Engineer: What is the target?

Analyst: It is the [ribosomal protein bS18]-alanine N-acetyltransferase from Maricaulis, or possibly one domain of it.

Engineer: We start with an 84-residue minibinder.

Target sequence: MSVTIERAGTDAAGELAALHAVCFAAAWSEREFASLLQTAGVTALILRGDGEARGLVVVRQALDEAEILTIGIAPHARVSGRGGQLLAAAQDGLMQAGCGRVFLEVSVANTAAQKLYARAGYRQVGLRKAYYADGTDALVLEKWLREDGQTPA

Starting binder: MSKREQKLKMAREQAEELGKKIEEFKKENPDNDSEELKELLEAFKEFLEKLEKGGGVDVRELFKQAFPIRRMLMRLIDKEERKR

This is the structural model for those sequences.
């Protein structure tokens, strides 16, 4: 099976929305993705397996900081390591663009995603009470992409 | 210009863009008095107030707040288009 990870163009909003809808119950619309793709600092990546879109990540960078706005692998395509591959690709792109640290929110109920982020070196730096529409809390996680003693500049 | 000042400039540019789009939405949909619009306007007002404070503002929290405001507006636009 051939796996590729590529940057989504501004015309990919429909594909991203369709993919997001199979990943999440509270999915984002095509209009929401179109707006995001036109926003400064926003980059979307698509993970493809045999040419089919199977995963997505959207990040927003503001100089030395970034946030992961959403990341998902389609349920039928979930295989150990694909979420990590997609996350690593996003982080590589951010680092090449001068980003030094990444933030994200993850539901306290999403233990699979929490394990993914812990293995990738993210650590909790906060909590947002009742963050999601269903009232669940979000952990705020942070990762430094560069060591403080070696990267400032 | 410092990185903080550059990030604040980026946040102000987003506020201007969002403000224009919100005013366009209100102009095109004068009969909309939904709770969703009221929530959007309140969230945008809070965002603008934090931008004006400047010196005590956590810039990452500004970017964090801009994202759901944009999404709320896109949802409102989608809802109005479905009525047609």
């Amino acid at each position: 099976m051939s796996v590729t990870i590529e940057r989504a163009g501004t015309d990919a909003a429909g594909e991203l929305a369709a993919l997001h809808a199979v990943c999440f119950a509270a999915a984002w619309s095509e209009r929401e993705f179109a707006s995001l793709l036109q926003t400064a600092g926003v980059t979307a990546l698509i993970l493809r397996g045999d040419g089919e879109a199977r995963g997505l990540v959207v990040v927003r960078q503001a100089l030395d900081e970034a946030e992961i706005l959403t990341i998902g692998i389609a349920p039928h395509a979930r295989v150990s390591g694909r979420g990590g591959q997609l996350l690593a690709a996003a982080q590589d792109g951010l680092m090449q663009a001068g980003c030094g640290r990444v933030f994200l929110e993850v539901s306290v109920a999403n233990t699979a995603a929490q394990k993914l982020y812990a293995r990738a070196g993210y650590r909790q730096v906060g909590l947002r009470k009742a963050y999601y529409a269903d009232g669940t809390d979000a952990l705020v996680l942070e990762k430094w992409l560069r060591e403080d003693g070696q990267t400032p500049a | 210009m410092s990185k903080r000042e550059q990030k604040l400039k980026m946040a102000r540019e987003q506020a201007e863009e969002l403000g224009k789009k919100i005013e366009e939405f209100k102009k095109e949909n004068p009969d909309n008095d939904s709770e969703e619009l009221k929530e959007l306007l309140e969230a945008f007002k809070e965002f603008l107030e934090k931008l004006e404070k400047g010196g005590g503002v956590d810039v990452r929290e500004l970017f964090k707040q801009a994202f759901p405001i944009r999404r709320m507006l896109m949802r409102l636009i989608d809802k109005e288009e479905r009525k047609r």

Where does it sit?

Analyst: Its first helix lies against the target's Ala62 to Glu65. Its third runs from the target's strands, around Glu67, Phe103, Glu105 and Arg128, past Trp28 to a helix bearing Arg31, Glu32, Ser35 and Leu36. Every structure and change in binding here is computed, not measured. Each mutant is compared with the incumbent, the best design so far.

Engineer: True or false: the binder's Arg70→Pro mutant binds less tightly than the starting design.

Analyst: True, far less tightly by prediction. Arg70, in the third helix, rests against the target's Ser35 and hydrogen-bonds to it. Proline cannot make that bond and tends to distort helices, which may be why no reliable pose emerges.

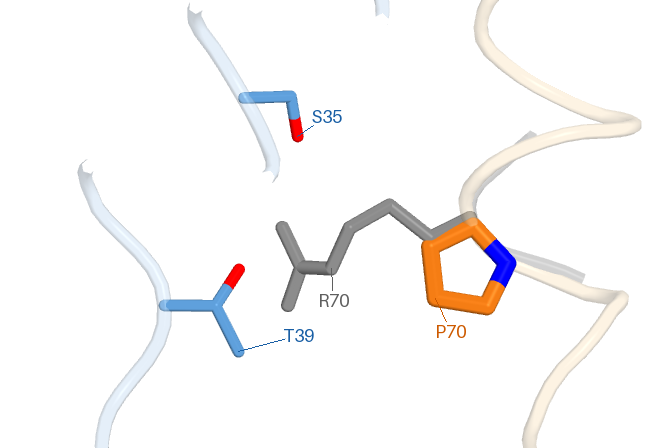
Arg70→Pro beside the target's Ser35 and Thr39, with the old side chain gray, the new one orange and target residues blue. Dashes in these pictures mark polar contacts in a single prediction; the text follows the consensus of the predictions, so the two can differ.

Engineer: What happens to affinity with Lys27→Ala in the binder's first helix?

Analyst: Predicted affinity holds steady. Neither side chain keeps any contact with the target, so there seems little to lose. The incumbent stays.

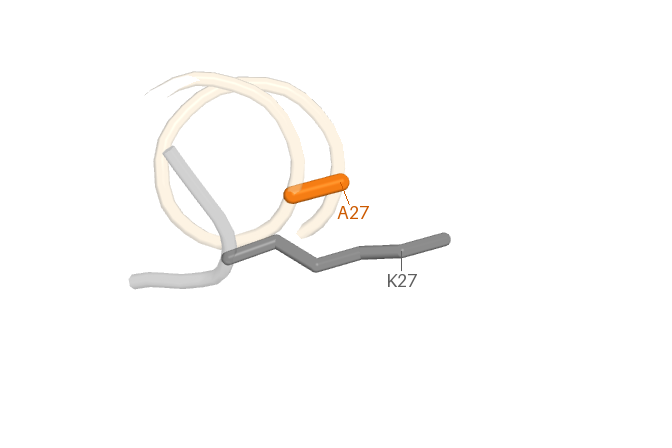
Lys27→Ala, with no target residue near enough to draw.

Engineer: Is the binder's Arg60→Val mutant a weaker or stronger partner?

Analyst: Much weaker, the prediction suggests. This third-helix arginine lies against the target's Phe103 and forms a salt bridge with its Glu105, despite the target's positive Arg128 nearby. Valine has neither the reach nor the charge, and the binder finds no dependable placement.

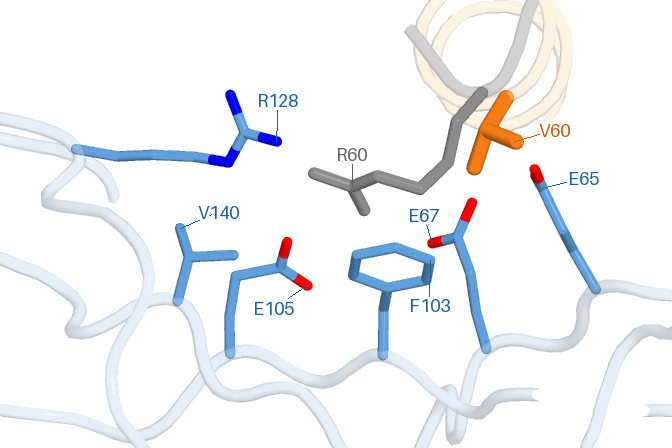
Arg60→Val, overlaid on the earlier design's pose, near the target's Phe103, Glu105 and Arg128.

Engineer: Can Arg60→Tyr in the binder be regarded as beneficial?

Analyst: No, it is predicted to be very detrimental. Tyrosine still meets the target's Phe103 but gives up the bridge to Glu105. The binder's Lys64 also loses its hydrogen bond to the target's Tyr131, and its Arg70 stops resting on the target's Ser35. Bulk apparently cannot replace charge in this acidic patch.

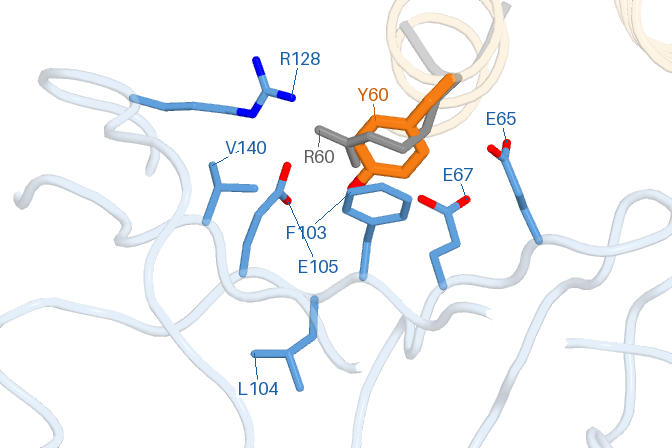
Arg60→Tyr among the target's Glu67, Phe103, Glu105 and Arg128.

Engineer: Which better describes a binder with Lys7→Arg, Gln14→Ser and Arg60→Phe: stronger or weaker?

Analyst: Far weaker, as modelled. In the first helix, Arg7 keeps the salt bridges to the target's Asp64 and Glu65, while Ser14 loses what was only glancing contact. Phe60 touches the target's Ala62, Glu65, Ala66 and Phe103 but cannot pair with Glu105. That lost charge is a plausible cause, given valine and tyrosine, though these swaps cannot be separated.

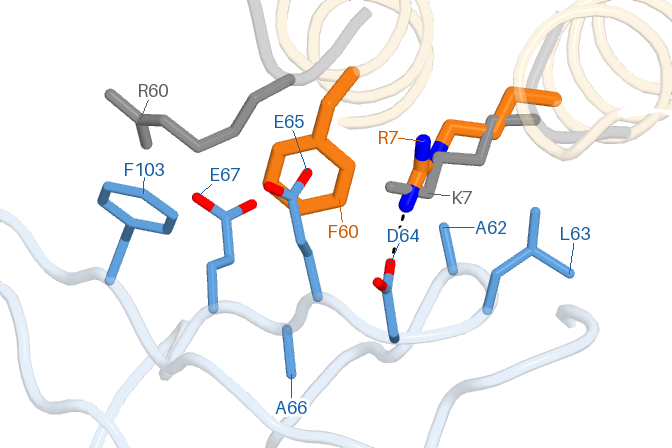
Arg60→Phe and Lys7→Arg near the target's Ala62, Leu63, Asp64, Glu65 and Phe103.

Engineer: Is the binder's Glu61→Lys predicted to strengthen or weaken binding?

Analyst: To weaken it greatly. Glu61, in the third helix, pairs with the target's Arg128. Lysine presents a like charge and holds no contact. The binder shifts, and its Lys64 loses the hydrogen bond to the target's Tyr131, so the charge pair may help position this helix.

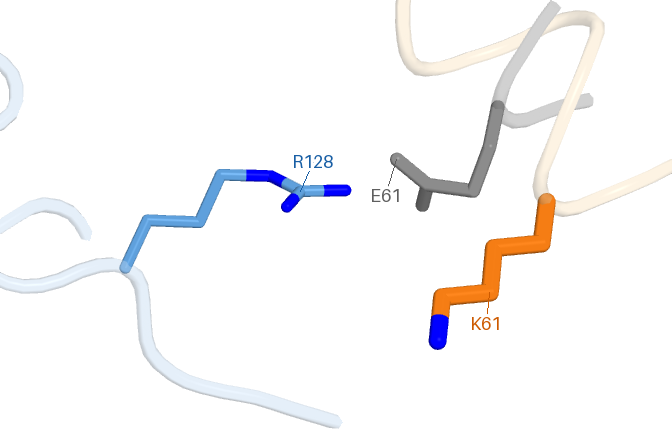
Glu61→Lys beside the target's Arg128.

Engineer: True or false: the binder's Lys7→Leu mutant binds less tightly than the incumbent.

Analyst: True, and the predicted loss is large. Leucine keeps contact with the target's Leu63 but cannot form lysine's salt bridges to Asp64 and Glu65. The pose moves, parting the binder's Arg60 from the target's Phe103 and breaking the bridge from the binder's Lys64 to the target's Glu105. The charge at position 7 seems to be an anchor.

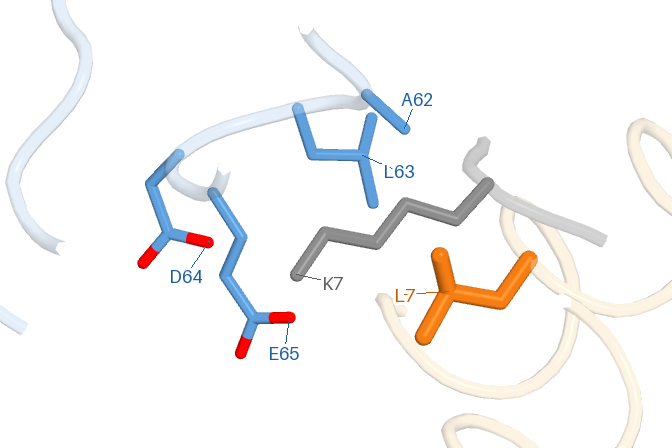
Lys7→Leu against the target's Leu63, Asp64 and Glu65.

Engineer: What happens to affinity when Gln14→Glu enters the binder?

Analyst: Predicted affinity rises. The first-helix glutamine only grazes the target's Thr39, Ala40 and Arg60. Glutamate, similar in size but negative, forms a salt bridge with that target arginine, which probably explains the gain. The binder's Arg70 also picks up a hydrogen bond to the target's Thr39. This mutant becomes the incumbent.

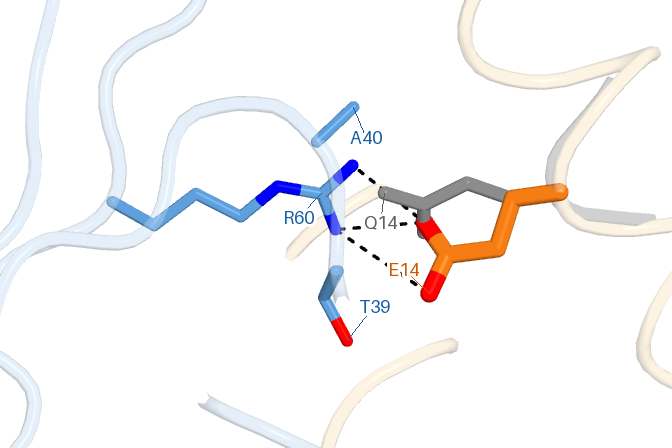
Gln14→Glu near the target's Thr39, Ala40 and Arg60.

Engineer: Is the binder's Arg71→Tyr mutant a weaker or stronger partner?

Analyst: Much weaker, it appears from the modelling. Arg71, in the third helix, lies against the target's Trp28 and forms a salt bridge with its Glu32. Tyrosine removes the charge, and its rigid ring may fit poorly, but without a trustworthy pose the cause is uncertain.

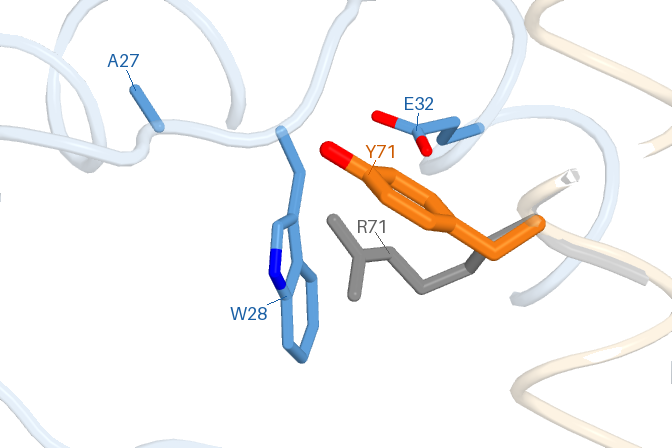
Arg71→Tyr, overlaid on the earlier design's pose, near the target's Trp28 and Glu32.

Engineer: Can the binder swaps Lys3→Asn, Met10→Phe and Phe63→Leu together be regarded as beneficial?

Analyst: No, they are computed to be highly detrimental. In the first helix, Asn3 trades packing against the target's Leu63 and Asp64 for a hydrogen bond to Asp64. Phe10 keeps methionine's contacts with the target's Ala40 and Ala62 and also reaches its Arg60. In the third helix, Leu63 only brushes the target's Ala62, whereas phenylalanine sat against both that residue and the target's Arg60. Poorer filling of that space may matter, but no swap can be singled out.

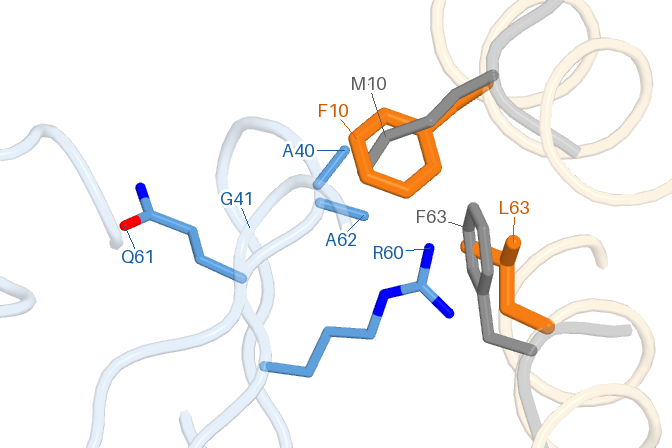
Met10→Phe and Phe63→Leu around the target's Ala40, Arg60 and Ala62.

Engineer: With Phe67→Ile, Arg71→Leu and Arg75→Gln in its third helix, is the binder better described as stronger or weaker?

Analyst: Stronger, by prediction. Ile67 keeps contact with the target's Leu36 and Leu69 but leaves Trp28. Leu71 covers the target's Trp28 and Glu32 and adds Leu36. Gln75 touches and hydrogen-bonds to the target's Glu32, while the salt bridges from binder positions 71 and 75 disappear. The binder's Lys64 also settles against the target's Arg128 and Tyr131.

Aliphatic side chains may fit this hydrophobic patch better, and Arg71's charge looks dispensable in this combination. The credit belongs to the whole set, which is carried forward.

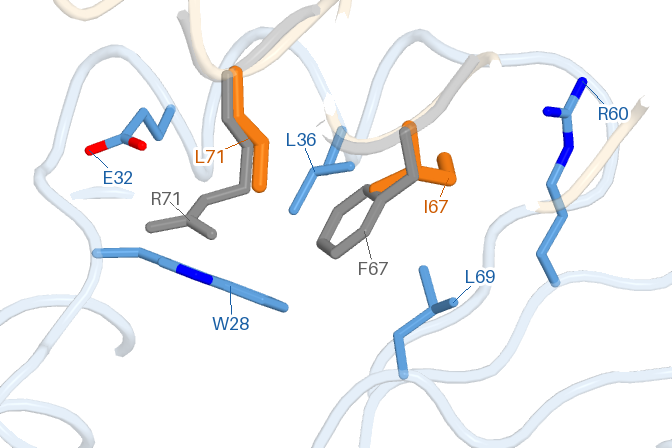
Phe67→Ile and Arg71→Leu against the target's Trp28, Glu32, Leu36 and Leu69.

Engineer: Are the binder swaps Lys3→Ile, Ile77→Trp and Arg82→Ala predicted to strengthen or weaken binding?

Analyst: Neither; predicted binding stays about the same. Ile3 only skims the target's Leu63 and Asp64, though the binder's Met10 gains contact with that leucine. Late in the third helix, Trp77 leans on the target's Arg31 as isoleucine does, and position 82 has no lasting contact either way. The incumbent stays.

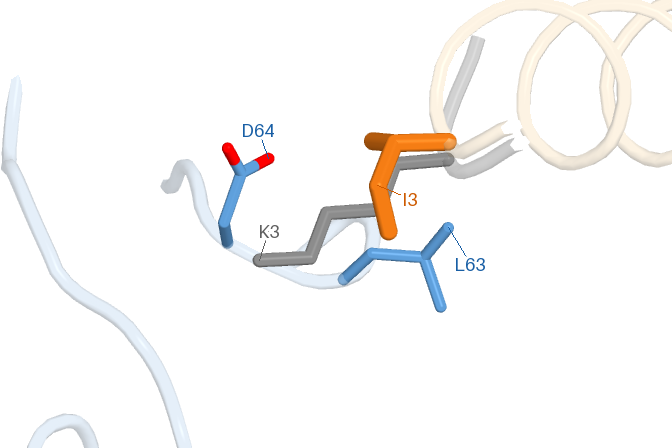
Lys3→Ile beside the target's Leu63 and Asp64.

Engineer: True or false: the binder's Ile77→Phe mutant binds less tightly than the incumbent.

Analyst: False; predicted binding is roughly equal. Phenylalanine keeps the contact with the target's Arg31, while the binder's Gln75 stops packing against the target's Glu32. The ring seems to offer no advantage and is not kept.

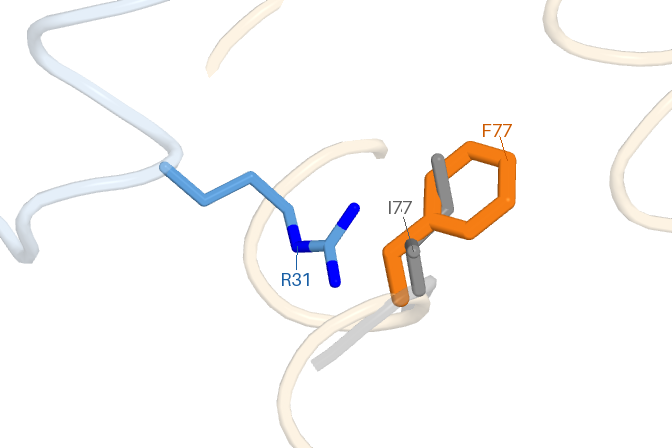
Ile77→Phe beside the target's Arg31.

Engineer: What happens to affinity with Leu71→Arg, Ile77→Phe and Asp78→Asn in the binder?

Analyst: Predicted affinity falls sharply. Arg71 regains the bridge to the target's Glu32 but gives up Leu36. Asp78 hydrogen-bonds to the target's Ser29 and pairs with its Arg31, whereas neutral asparagine hardly reaches either. Phe77 still meets that arginine and makes little difference alone, so suspicion falls on position 71, position 78 or both.

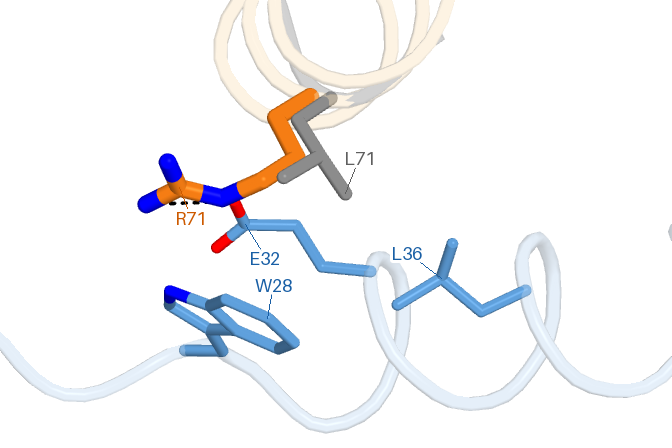
Leu71→Arg near the target's Trp28, Glu32 and Leu36.

Engineer: Is the binder's Pro68→Lys mutant a weaker or stronger partner?

Analyst: Stronger, the prediction suggests. Neither residue has a steady contact with the target, so direct contacts do not explain it. Removing proline may regularize the third helix, and the binder's Arg60 regains a bridge to the target's Glu105 that the incumbent lacks. This mutant takes over as incumbent.

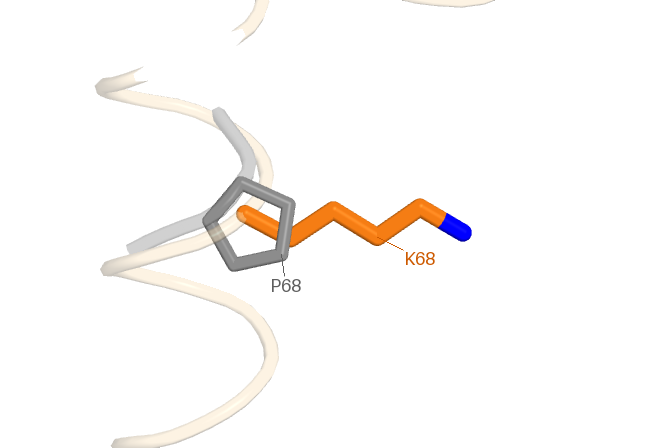
Pro68→Lys, with no target residue close enough to show.

Engineer: Can Ile77→Leu in the binder be regarded as beneficial?

Analyst: No, it is predicted to be inconsequential. Leucine rests on the target's Arg31 just as isoleucine does, and the binder's Lys3 loses contact with the target's Leu63 without evident cost. Position 77 seems tolerant of different hydrophobic shapes, and isoleucine stays.

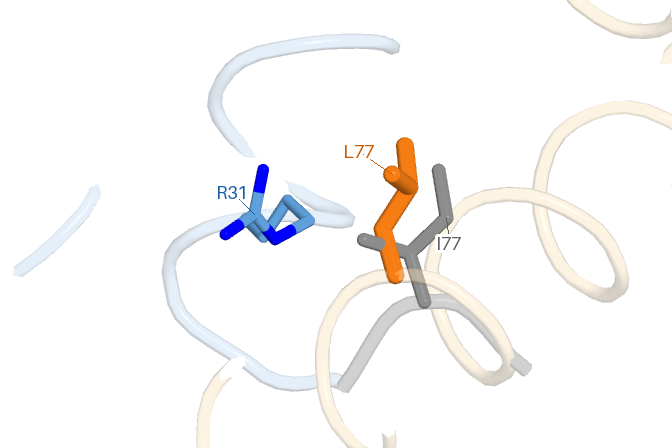
Ile77→Leu beside the target's Arg31.

Engineer: Which design is best overall?

Analyst: The one carrying Gln14→Glu, Phe67→Ile, Pro68→Lys, Arg71→Leu and Arg75→Gln. It is predicted to bind far better than the start, with a confidently modelled interface.

Final binder: MSKREQKLKMAREEAEELGKKIEEFKKENPDNDSEELKELLEAFKEFLEKLEKGGGVDVRELFKQAIKIRLMLMQLIDKEERKR

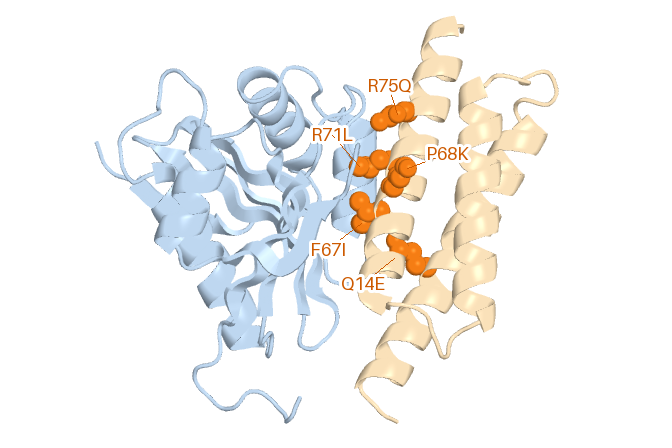
The whole final complex, with the target pale blue, the binder pale orange and side chains that differ from the start as orange spheres.

Engineer: What does this target want from a binder?

Analyst: The predictions favor matched charges around hydrophobic contacts. On the binder, that means a positive residue at 7 for the target's Asp64 and Glu65, and arginine at 60 with lysine at 64 for its Glu67 and Glu105. Acidic residues at binder positions 14, 61 and 78 meet the target's Arg60, Arg128 and Arg31, respectively.

They also favor the binder's Ile67, Leu71 and Gln75 as a set, facing the target's Trp28, Glu32, Leu36 and Leu69. The binder's Arg70 supplies hydrogen bonds to the target's Ser35 and Thr39, and its Met10 and Phe63 cover the target's Ala62, though neither of those is tested alone. Binder positions 27 and 77 look forgiving.

The predictions argue against proline at binder positions 68 and 70, tyrosine at 71, reversing the charge at 61, and trading the positive charge at 7 or 60 for a hydrophobic side chain.